# Reading a nanobody interface with a bacterial FMN-binding domain

The starting design is a 126-residue nanobody that sits against the strands of a bacterial FMN-binding domain-containing protein, reaching onto nearby loops and a helix.

Target sequence: MESRYQDGAYSADGWYGSLPSSIGVELTLEDDVITDVGVTTHATDPTSLDYQQRFADAVPEVVIGRPIDEVRVSELAGSSGTPDGFNDALDRIKNEASR

Starting nanobody: EVQLVESGGGLVQPGGSLRLSCAASGFTFRHRIMSWVRQAPGKGLEWIGRILNPDYIKYNPSLKSLVTISRDNSKNTLYLQMNSLRAEDTATYYCARNRKRTLAGRYSDLGALDYWGQGTTVTVSS

Backbone model:
């Protein structure tokens, strides 16, 4: 089977909440597998920053090594709505990387 | 300090098998792609393959039938199982760590490696 996504490095902001809030997501794909991931916090208030940082610290463990089509992050490390932002960024990246 | 220490090399007869190990420390091993590389005497470097997890293993097509790469993240150890060895498989075998791939498409299989062990020597001889 040929891959659905072009191999490469991708980045997108992911948006969530009513403000909205955002995070930055960077990841690499090879043969539709996420081989590395990083999350950049964008929040400036202490509460939101804490949630975003908790998510950023935890997400590599649950995402690295998985096919990107099988990844949808829900509650992680008490990070409130941040997983929705991550999933939004994944959708944007999948659209960009689609063959 | 990153350390990669290979072991398990030695003399083996043609047709034999050998398992090499690479003990890793100084980084989060389970998050990194790891590679094996070899260099036969007087020859260039030859990339053997890389592994992230059991569902992500890539091999040099010319060596795929000879080797199996595995890892044990609980022991921070990378393995290379070699079977049906031939004299041309005589080489120094290196464990290496792949760079994080945040930079799209810039690296060959060998160029993607950011840290190397000192190697372990395998000699296949009668």
């Amino acid at each position: 089977m040929e891959s659905r996504y072009q191999d490469g490095a991708y980045s997108a902001d992911g948006w969530y909440g009513s403000l909205p809030s955002s995070i930055g997501v960077e990841l690499t794909l090879e043969d539709d597998v996420i081989t590395d991931v990083g999350v950049t916090t964008h929040a400036t208030d202490p509460t939101s920053l804490d949630y975003q940082q908790r998510f950023a610290d935890a997400v590599p463990e649950v995402v690295i090594g998985r096919p990107i089509d099988e990844v949808r992050v829900s509650e992680l490390a008490g990070s409130s709505g941040t997983p929705d932002g991550f999933n939004d960024a994944l959708d944007r990246i999948k659209n960009e990387a689609s063959r | 300090e990153v350390q990669l220490v290979e072991s398990g090399g030695g003399l083996v007869q043609p047709g034999g098998s050998l398992r090499l190990s690479c003990a890793a420390s100084g980084f989060t091993f389970r998050h990194r792609i790891m590679s094996w590389v070899r260099q036969a005497p007087g020859k260039g470097l030859e990339w053997i393959g890389r592994i992230l997890n059991p569902d992500y293993i890539k091999y040099n097509p010319s060596l795929k039938s000879l080797v199996t790469i595995s890892r044990d993240n609980s022991k921070n150890t990378l393995y290379l199982q070699m079977n049906s060895l031939r004299a041309e498989d005589t080489a120094t075998y290196y464990c290496a760590r792949n760079r994080k791939r945040t930079l799209a498409g810039r690296y060959s299989d060998l160029g993607a490696l950011d840290y190397w062990g000192q190697g372990t020597t395998v000699t296949v001889s009668s």

Numbering is sequential along each chain and follows no antibody scheme. All structures and outcomes here are computed predictions, with no experimental confirmation.

In the binder's CDR1, Arg30 and His31 engage Glu61 on the target's helix, while Ile33 rests on target Thr35. In CDR2, Arg50 and Lys58 form salt bridges with target Glu30 and Asp31, respectively, and Leu52, Asn53 and Tyr56 cover the surface from target Glu30 across Thr35 to Ile64 and Gly65. In CDR3, Lys100, Arg101 and Ala104 meet target Asp36, Thr28 and Gly8, respectively.

Each variant is built on and compared with the template, meaning the best design so far.

## 1. N53E

Q: What happens when glutamate replaces Asn53 in CDR2?

A: The result is a large predicted loss. Asn53 hydrogen-bonds to the backbone of target Gly65, whereas the Glu53 variant cannot be placed reliably on the target. An added negative charge may be poorly tolerated near backbone carbonyls on an already acidic surface.

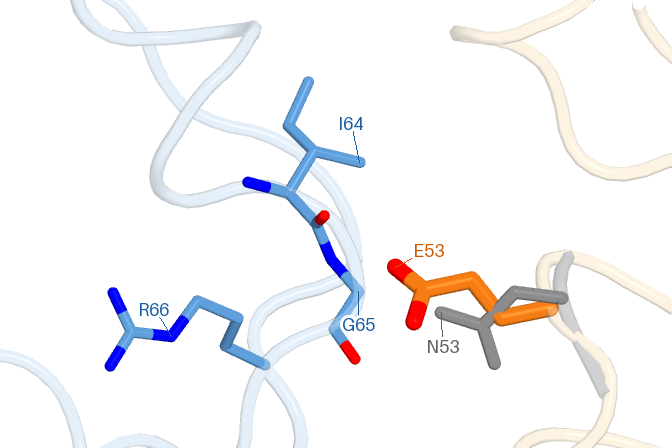
N53E laid onto the template's pose near target Ile64, Gly65 and Arg66, with the old side chain gray, the new one orange and target residues blue. Throughout, dashed lines are the polar contacts of just the one model drawn; the text counts only contacts that most of the models share.

## 2. L52Y

Q: How does tyrosine fare in place of Leu52 in CDR2?

A: It is predicted to be strongly deleterious. Leu52 nestles against target Thr35 and Ile64, but with tyrosine no dependable binding arrangement emerges. The longer, rigid side chain probably does not fit the space that leucine fills.

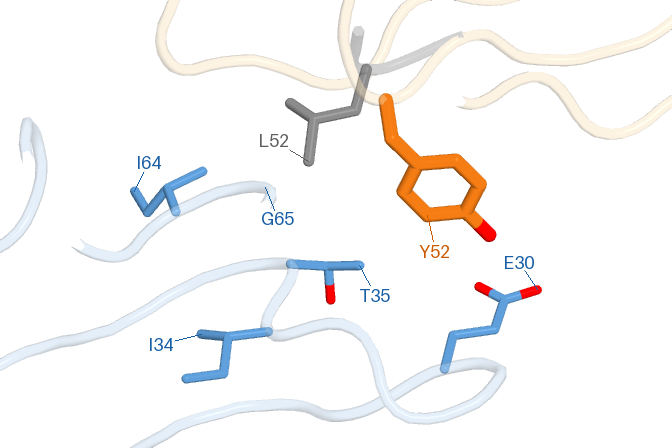
L52Y laid onto the template's pose, with target Glu30, Ile34, Thr35, Ile64 and Gly65.

## 3. K100R

Q: Does exchanging Lys100 for arginine in CDR3 matter?

A: Yes, it brings a predicted gain, and this variant becomes the template. Lys100 simply lies against target Asp36. Arg100 keeps that contact and adds a salt bridge to Asp36 and a hydrogen bond to the backbone of target Val37. Its broad guanidinium group seems able to serve both neighbours on the strand at once. Binder Leu103 also gains contact with target Ala9.

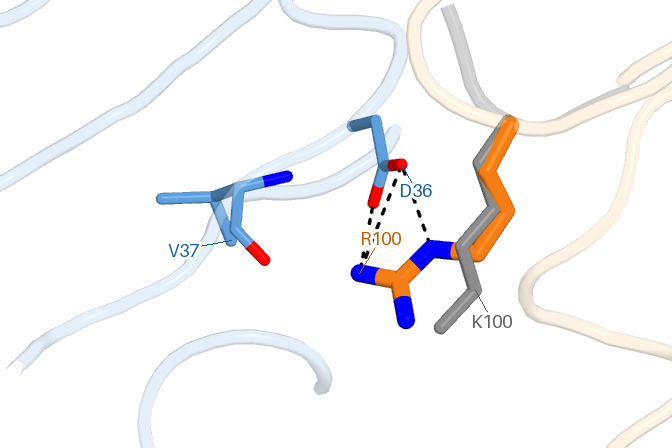
K100R beside target Asp36 and Val37.

## 4. R100Q

Q: What follows when Arg100 in CDR3 becomes glutamine?

A: The predicted effect is strongly negative. Arginine's hold on target Asp36 and Val37 gives way to an uncertain placement of the whole binder. Glutamine can donate hydrogen bonds, but it is shorter and has no charge for a salt bridge, which may explain the difference.

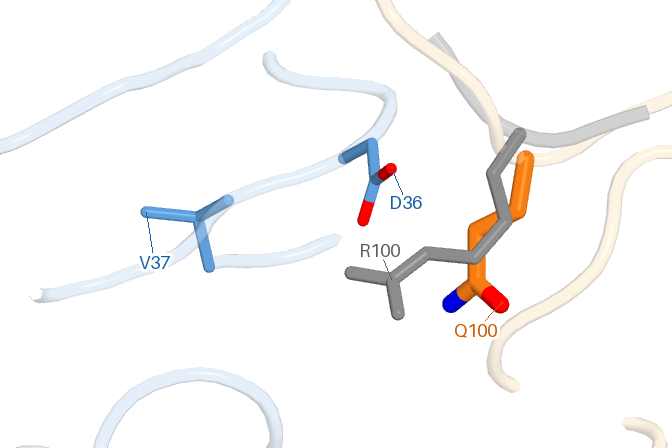
R100Q with target Asp36 and Val37.

## 5. L103F

Q: How does phenylalanine compare with Leu103 in CDR3?

A: It is superior by the score, and L103F joins K100R in the template. Both side chains lie against target Gly8 and Ala9, so the contacts alone do not explain the gain. A flat ring may cover these small strand residues more closely than a branched chain does.

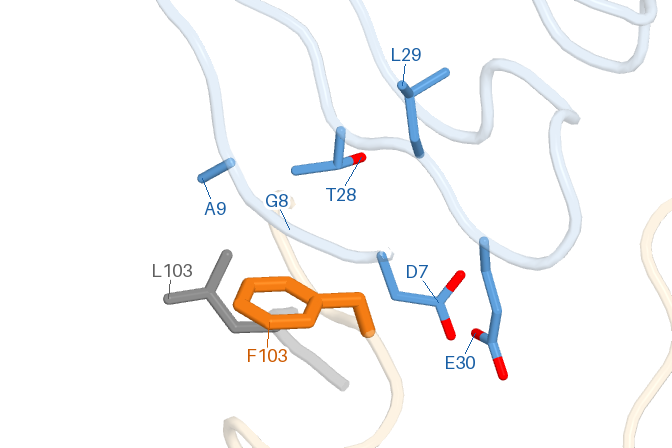
L103F among target Asp7, Gly8, Ala9, Thr28, Leu29 and Glu30.

## 6. R30I

Q: What does isoleucine do in place of Arg30 in CDR1?

A: It is expected to hurt badly. Arg30 leans on target Glu61 and forms a salt bridge with it, while Ile30 makes no lasting contact with the target. Binder His31 now presses against Glu61, but that apparently cannot replace the charge pair.

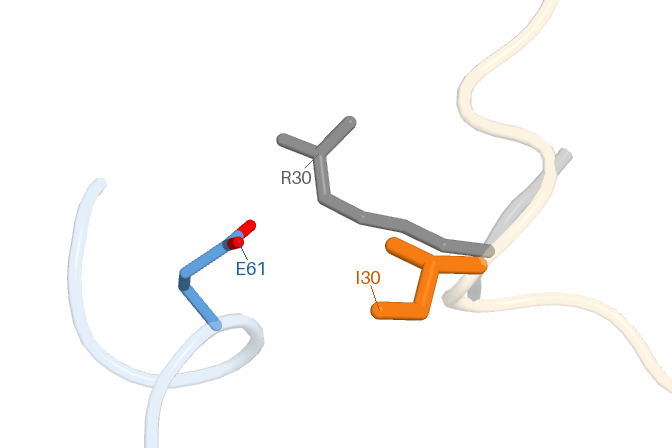
R30I near target Glu61.

## 7. Y56H

Q: What is the effect of changing Tyr56 to histidine in CDR2?

A: The predicted effect is positive, and Y56H is carried forward. Like tyrosine, His56 hydrogen-bonds to target Glu30 and sits against Glu30 and Thr35, though it gives up target Val33.

Elsewhere, binder Lys58 and Phe103 settle against Glu30, and binder Arg101 gains a hydrogen bond to the target's Val37 backbone. Binder Leu52 and Asn53 lose their packing and hydrogen bond, respectively, with target Gly65, and Phe103 leaves target Ala9. The smaller ring may let the loops seat better, although no single contact can be credited.

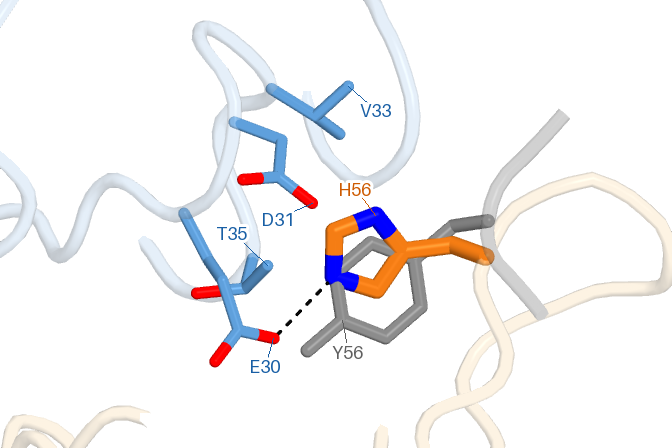
Y56H with target Glu30, Asp31, Val33 and Thr35.

## 8. L52S

Q: How does the design respond to serine at Leu52 in CDR2?

A: The variant is far inferior by the score. Leucine's packing against target Thr35 and Ile64 is gone, and Ser52 only grazes target Val33. The binder shifts, with its His31 leaving target Pro60 and its His56 losing both the hydrogen bond to target Glu30 and the contact with Thr35. Together with L52Y, this suggests a need for a medium-sized nonpolar side chain.

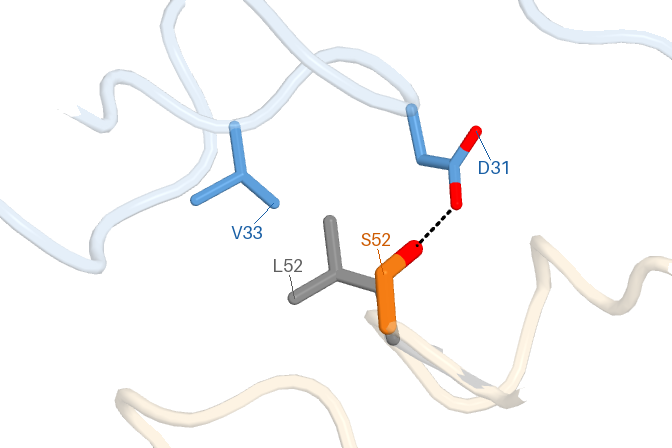
L52S near target Asp31 and Val33, with the template laid onto the variant's pose.

## 9. H56N

Q: What if asparagine replaces His56 in CDR2?

A: A large loss is predicted. His56 hydrogen-bonds to target Glu30 and packs against it and Thr35, whereas Asn56 merely brushes these residues and Val33. Binder Arg101 also loses its salt bridge to target Asp36 and its hydrogen bond to Val37, and binder Phe103 parts from Glu30. Since tyrosine and histidine both engage Glu30, a polar ring probably supplies reach and packing surface that asparagine lacks.

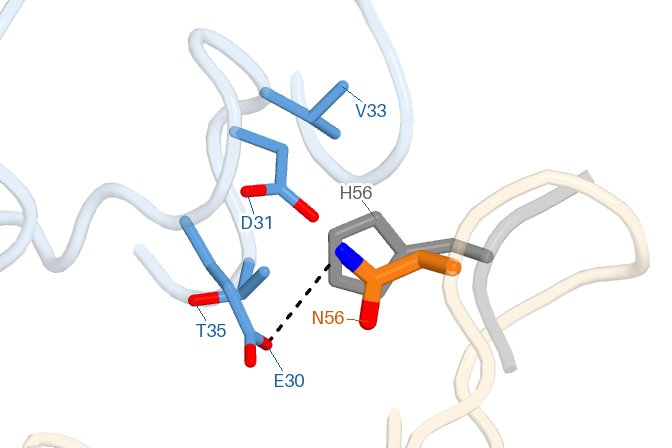
H56N beside target Glu30, Asp31, Val33 and Thr35.

## 10. N53R

Q: How does arginine fare in place of Asn53 in CDR2?

A: It is predicted to be neutral, so the template keeps asparagine. In this template Asn53 only skims target Gly65, and Arg53 packs against it without evident benefit. Tolerance of so long a side chain suggests that the trouble with N53E is charge more than size, although the templates differ.

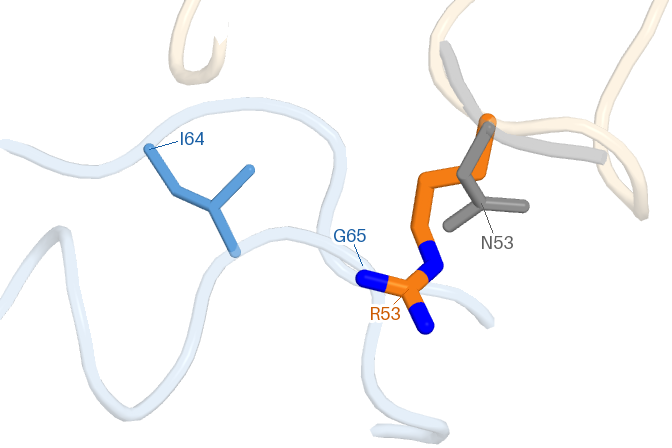
N53R with target Ile64 and Gly65.

## 11. G105R

Q: What comes of replacing Gly105 in CDR3 with arginine?

A: The variant is about level by the score and is not kept. Gly105 makes only glancing contact with target Glu30, and Arg105 finds no consistent partner. Binder Arg101 loses its hydrogen bond to target Val37 at no clear cost. Extra positive charge seems to offer little unless it reaches an acidic group.

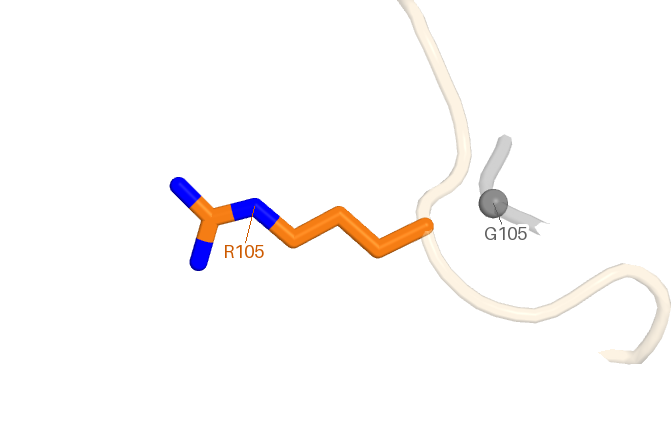
G105R, with no target residue close enough to be drawn.

## 12. R100N

Q: What does asparagine do in place of Arg100 in CDR3?

A: It is predicted to be highly deleterious. Where arginine links target Asp36 and the Val37 backbone, the variant yields no trustworthy complex. A short, neutral amide probably cannot span those partners.

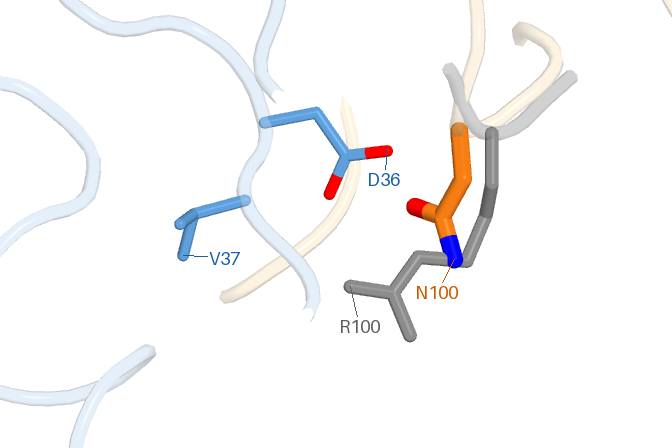
R100N laid onto the template's pose, with target Asp36 and Val37.

## 13. R100G

Q: What happens when Arg100 in CDR3 becomes glycine?

A: The substitution is expected to hurt severely. Glycine removes the side chain that engages target Asp36 and Val37, and the binder's position becomes uncertain. Added loop flexibility may contribute, though the amide variants suggest that losing arginine's interactions is enough.

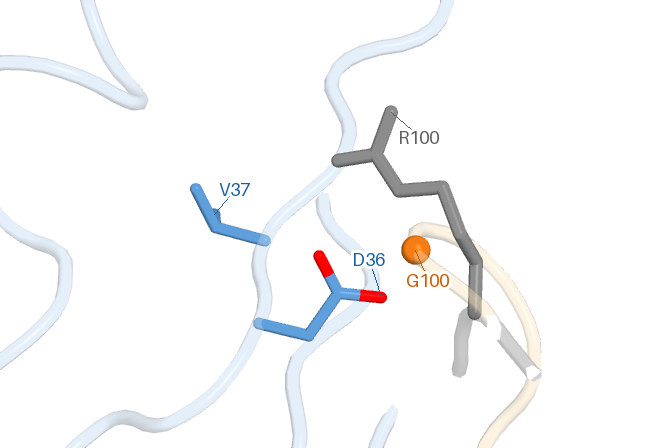
R100G near target Asp36 and Val37.

## 14. R100T

Q: How does threonine compare with Arg100 in CDR3?

A: It is much inferior by the score. No convincing pose is found, so there are no new contacts to set against arginine's bonds to target Asp36 and Val37. Threonine's hydroxyl sits close to the backbone and is uncharged, making it an unlikely stand-in for a guanidinium group.

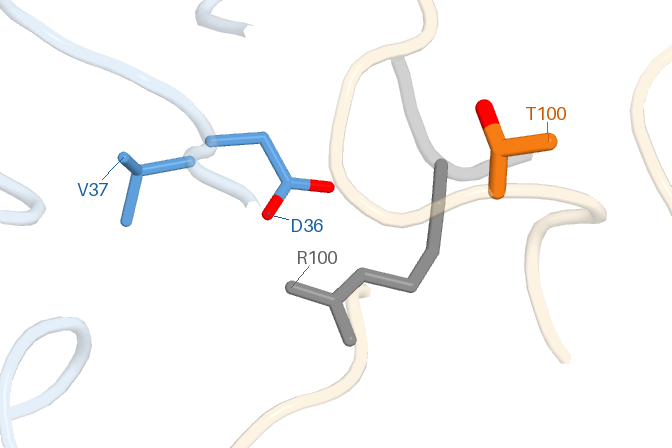
R100T beside target Asp36 and Val37.

## 15. I33Q

Q: Does changing Ile33 to glutamine in CDR1 matter?

A: Neither gain nor loss is predicted, and Ile33 stays. Isoleucine rests on target Thr35, while Gln33 only lightly meets Thr35 and Glu30. Binder Asn53 regains its hydrogen bond to target Gly65, binder Phe103 trades target Glu30 for Ala9 and Thr28, and binder Arg101 loses its bond to target Val37. These changes may roughly cancel.

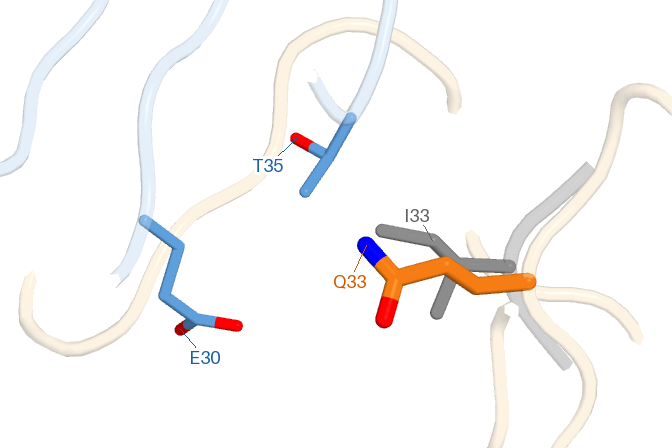
I33Q with target Glu30 and Thr35.

## 16. R100Y

Q: What is the effect of tyrosine at Arg100 in CDR3?

A: The predicted effect is sharply negative. The binder moves, and Tyr100 only brushes target Glu30, Thr35 and Asp36, without arginine's salt bridge to Asp36 or hydrogen bond to Val37. Bulk with a polar tip appears to be no substitute for a long, positively charged side chain.

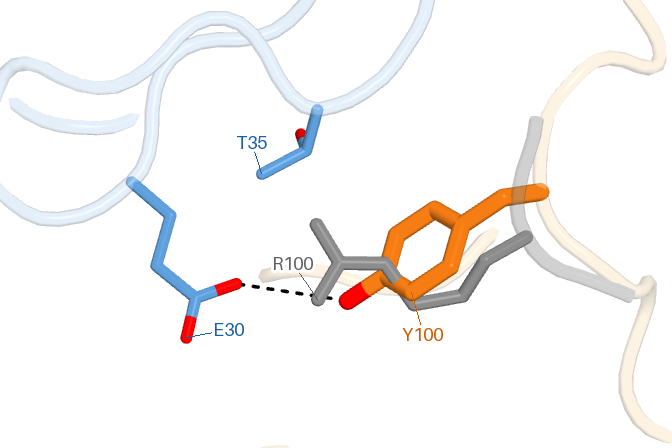
R100Y near target Glu30 and Thr35, with the template laid onto the variant's pose.

## 17. H31Y

Q: How does tyrosine fare in place of His31 in CDR1?

A: It gives a predicted loss, so His31 remains. Both residues pack against target Pro60 and Ile64 and hydrogen-bond to Glu61, and tyrosine even adds packing on Glu61. The local contacts therefore do not explain the result. Binder Arg101 loses its hydrogen bond to target Val37, but that also happens in neutral variants.

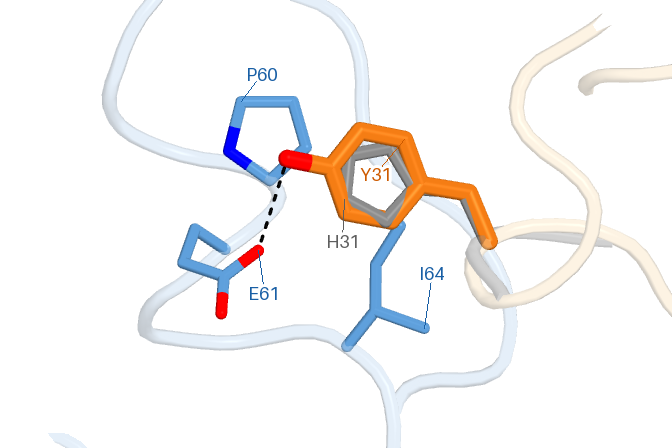
H31Y with target Pro60, Glu61 and Ile64.

## The resulting design

The best design overall carries Y56H, K100R and L103F. It is far superior to the start by the score, and its interface is predicted with confidence.

Final sequence: EVQLVESGGGLVQPGGSLRLSCAASGFTFRHRIMSWVRQAPGKGLEWIGRILNPDHIKYNPSLKSLVTISRDNSKNTLYLQMNSLRAEDTATYYCARNRRRTFAGRYSDLGALDYWGQGTTVTVSS

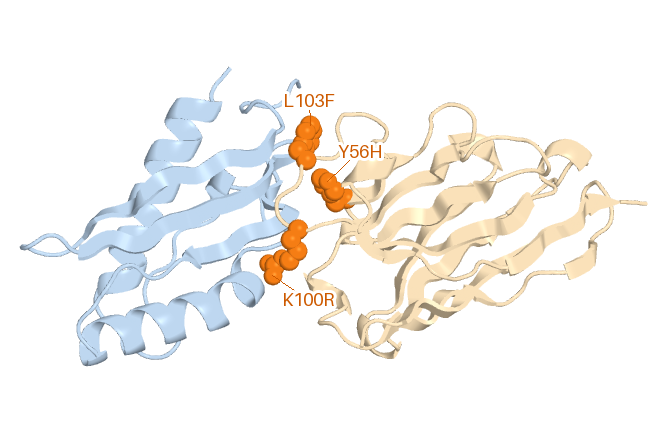
The whole final complex, with the target pale blue, the binder pale orange and the side chains that differ from the start as orange spheres.

## What this target wants from a binder

The predictions favor positive side chains placed where they can pair with the target's acidic residues. The clearest case is binder Arg100, which reaches target Asp36 and the Val37 backbone. Lysine serves less well there, and every uncharged replacement tried is a large predicted loss. Binder Arg30 is likewise favored opposite target Glu61. Binder Arg50, Lys58 and Arg101 form modelled salt bridges with target Glu30, Asp31 and Asp36, respectively, though no variant tests them directly.

Among these charges, the predictions favor closely fitted shapes. On the binder, that means a medium-sized nonpolar residue at 52 against target Thr35 and Ile64, and a hydrogen-bonding ring at 56 beside target Glu30, preferably histidine. It also means phenylalanine at 103 over target Gly8, and histidine at 31 against the target's helix.

Binder positions 33, 53 and 105 each tolerate a substitution without predicted benefit. The changes to avoid, by these predictions, are glutamate at 53, a much larger or smaller residue at 52, loss of the ring at 56, tyrosine at 31, and removal of the positive charge at 30 or 100.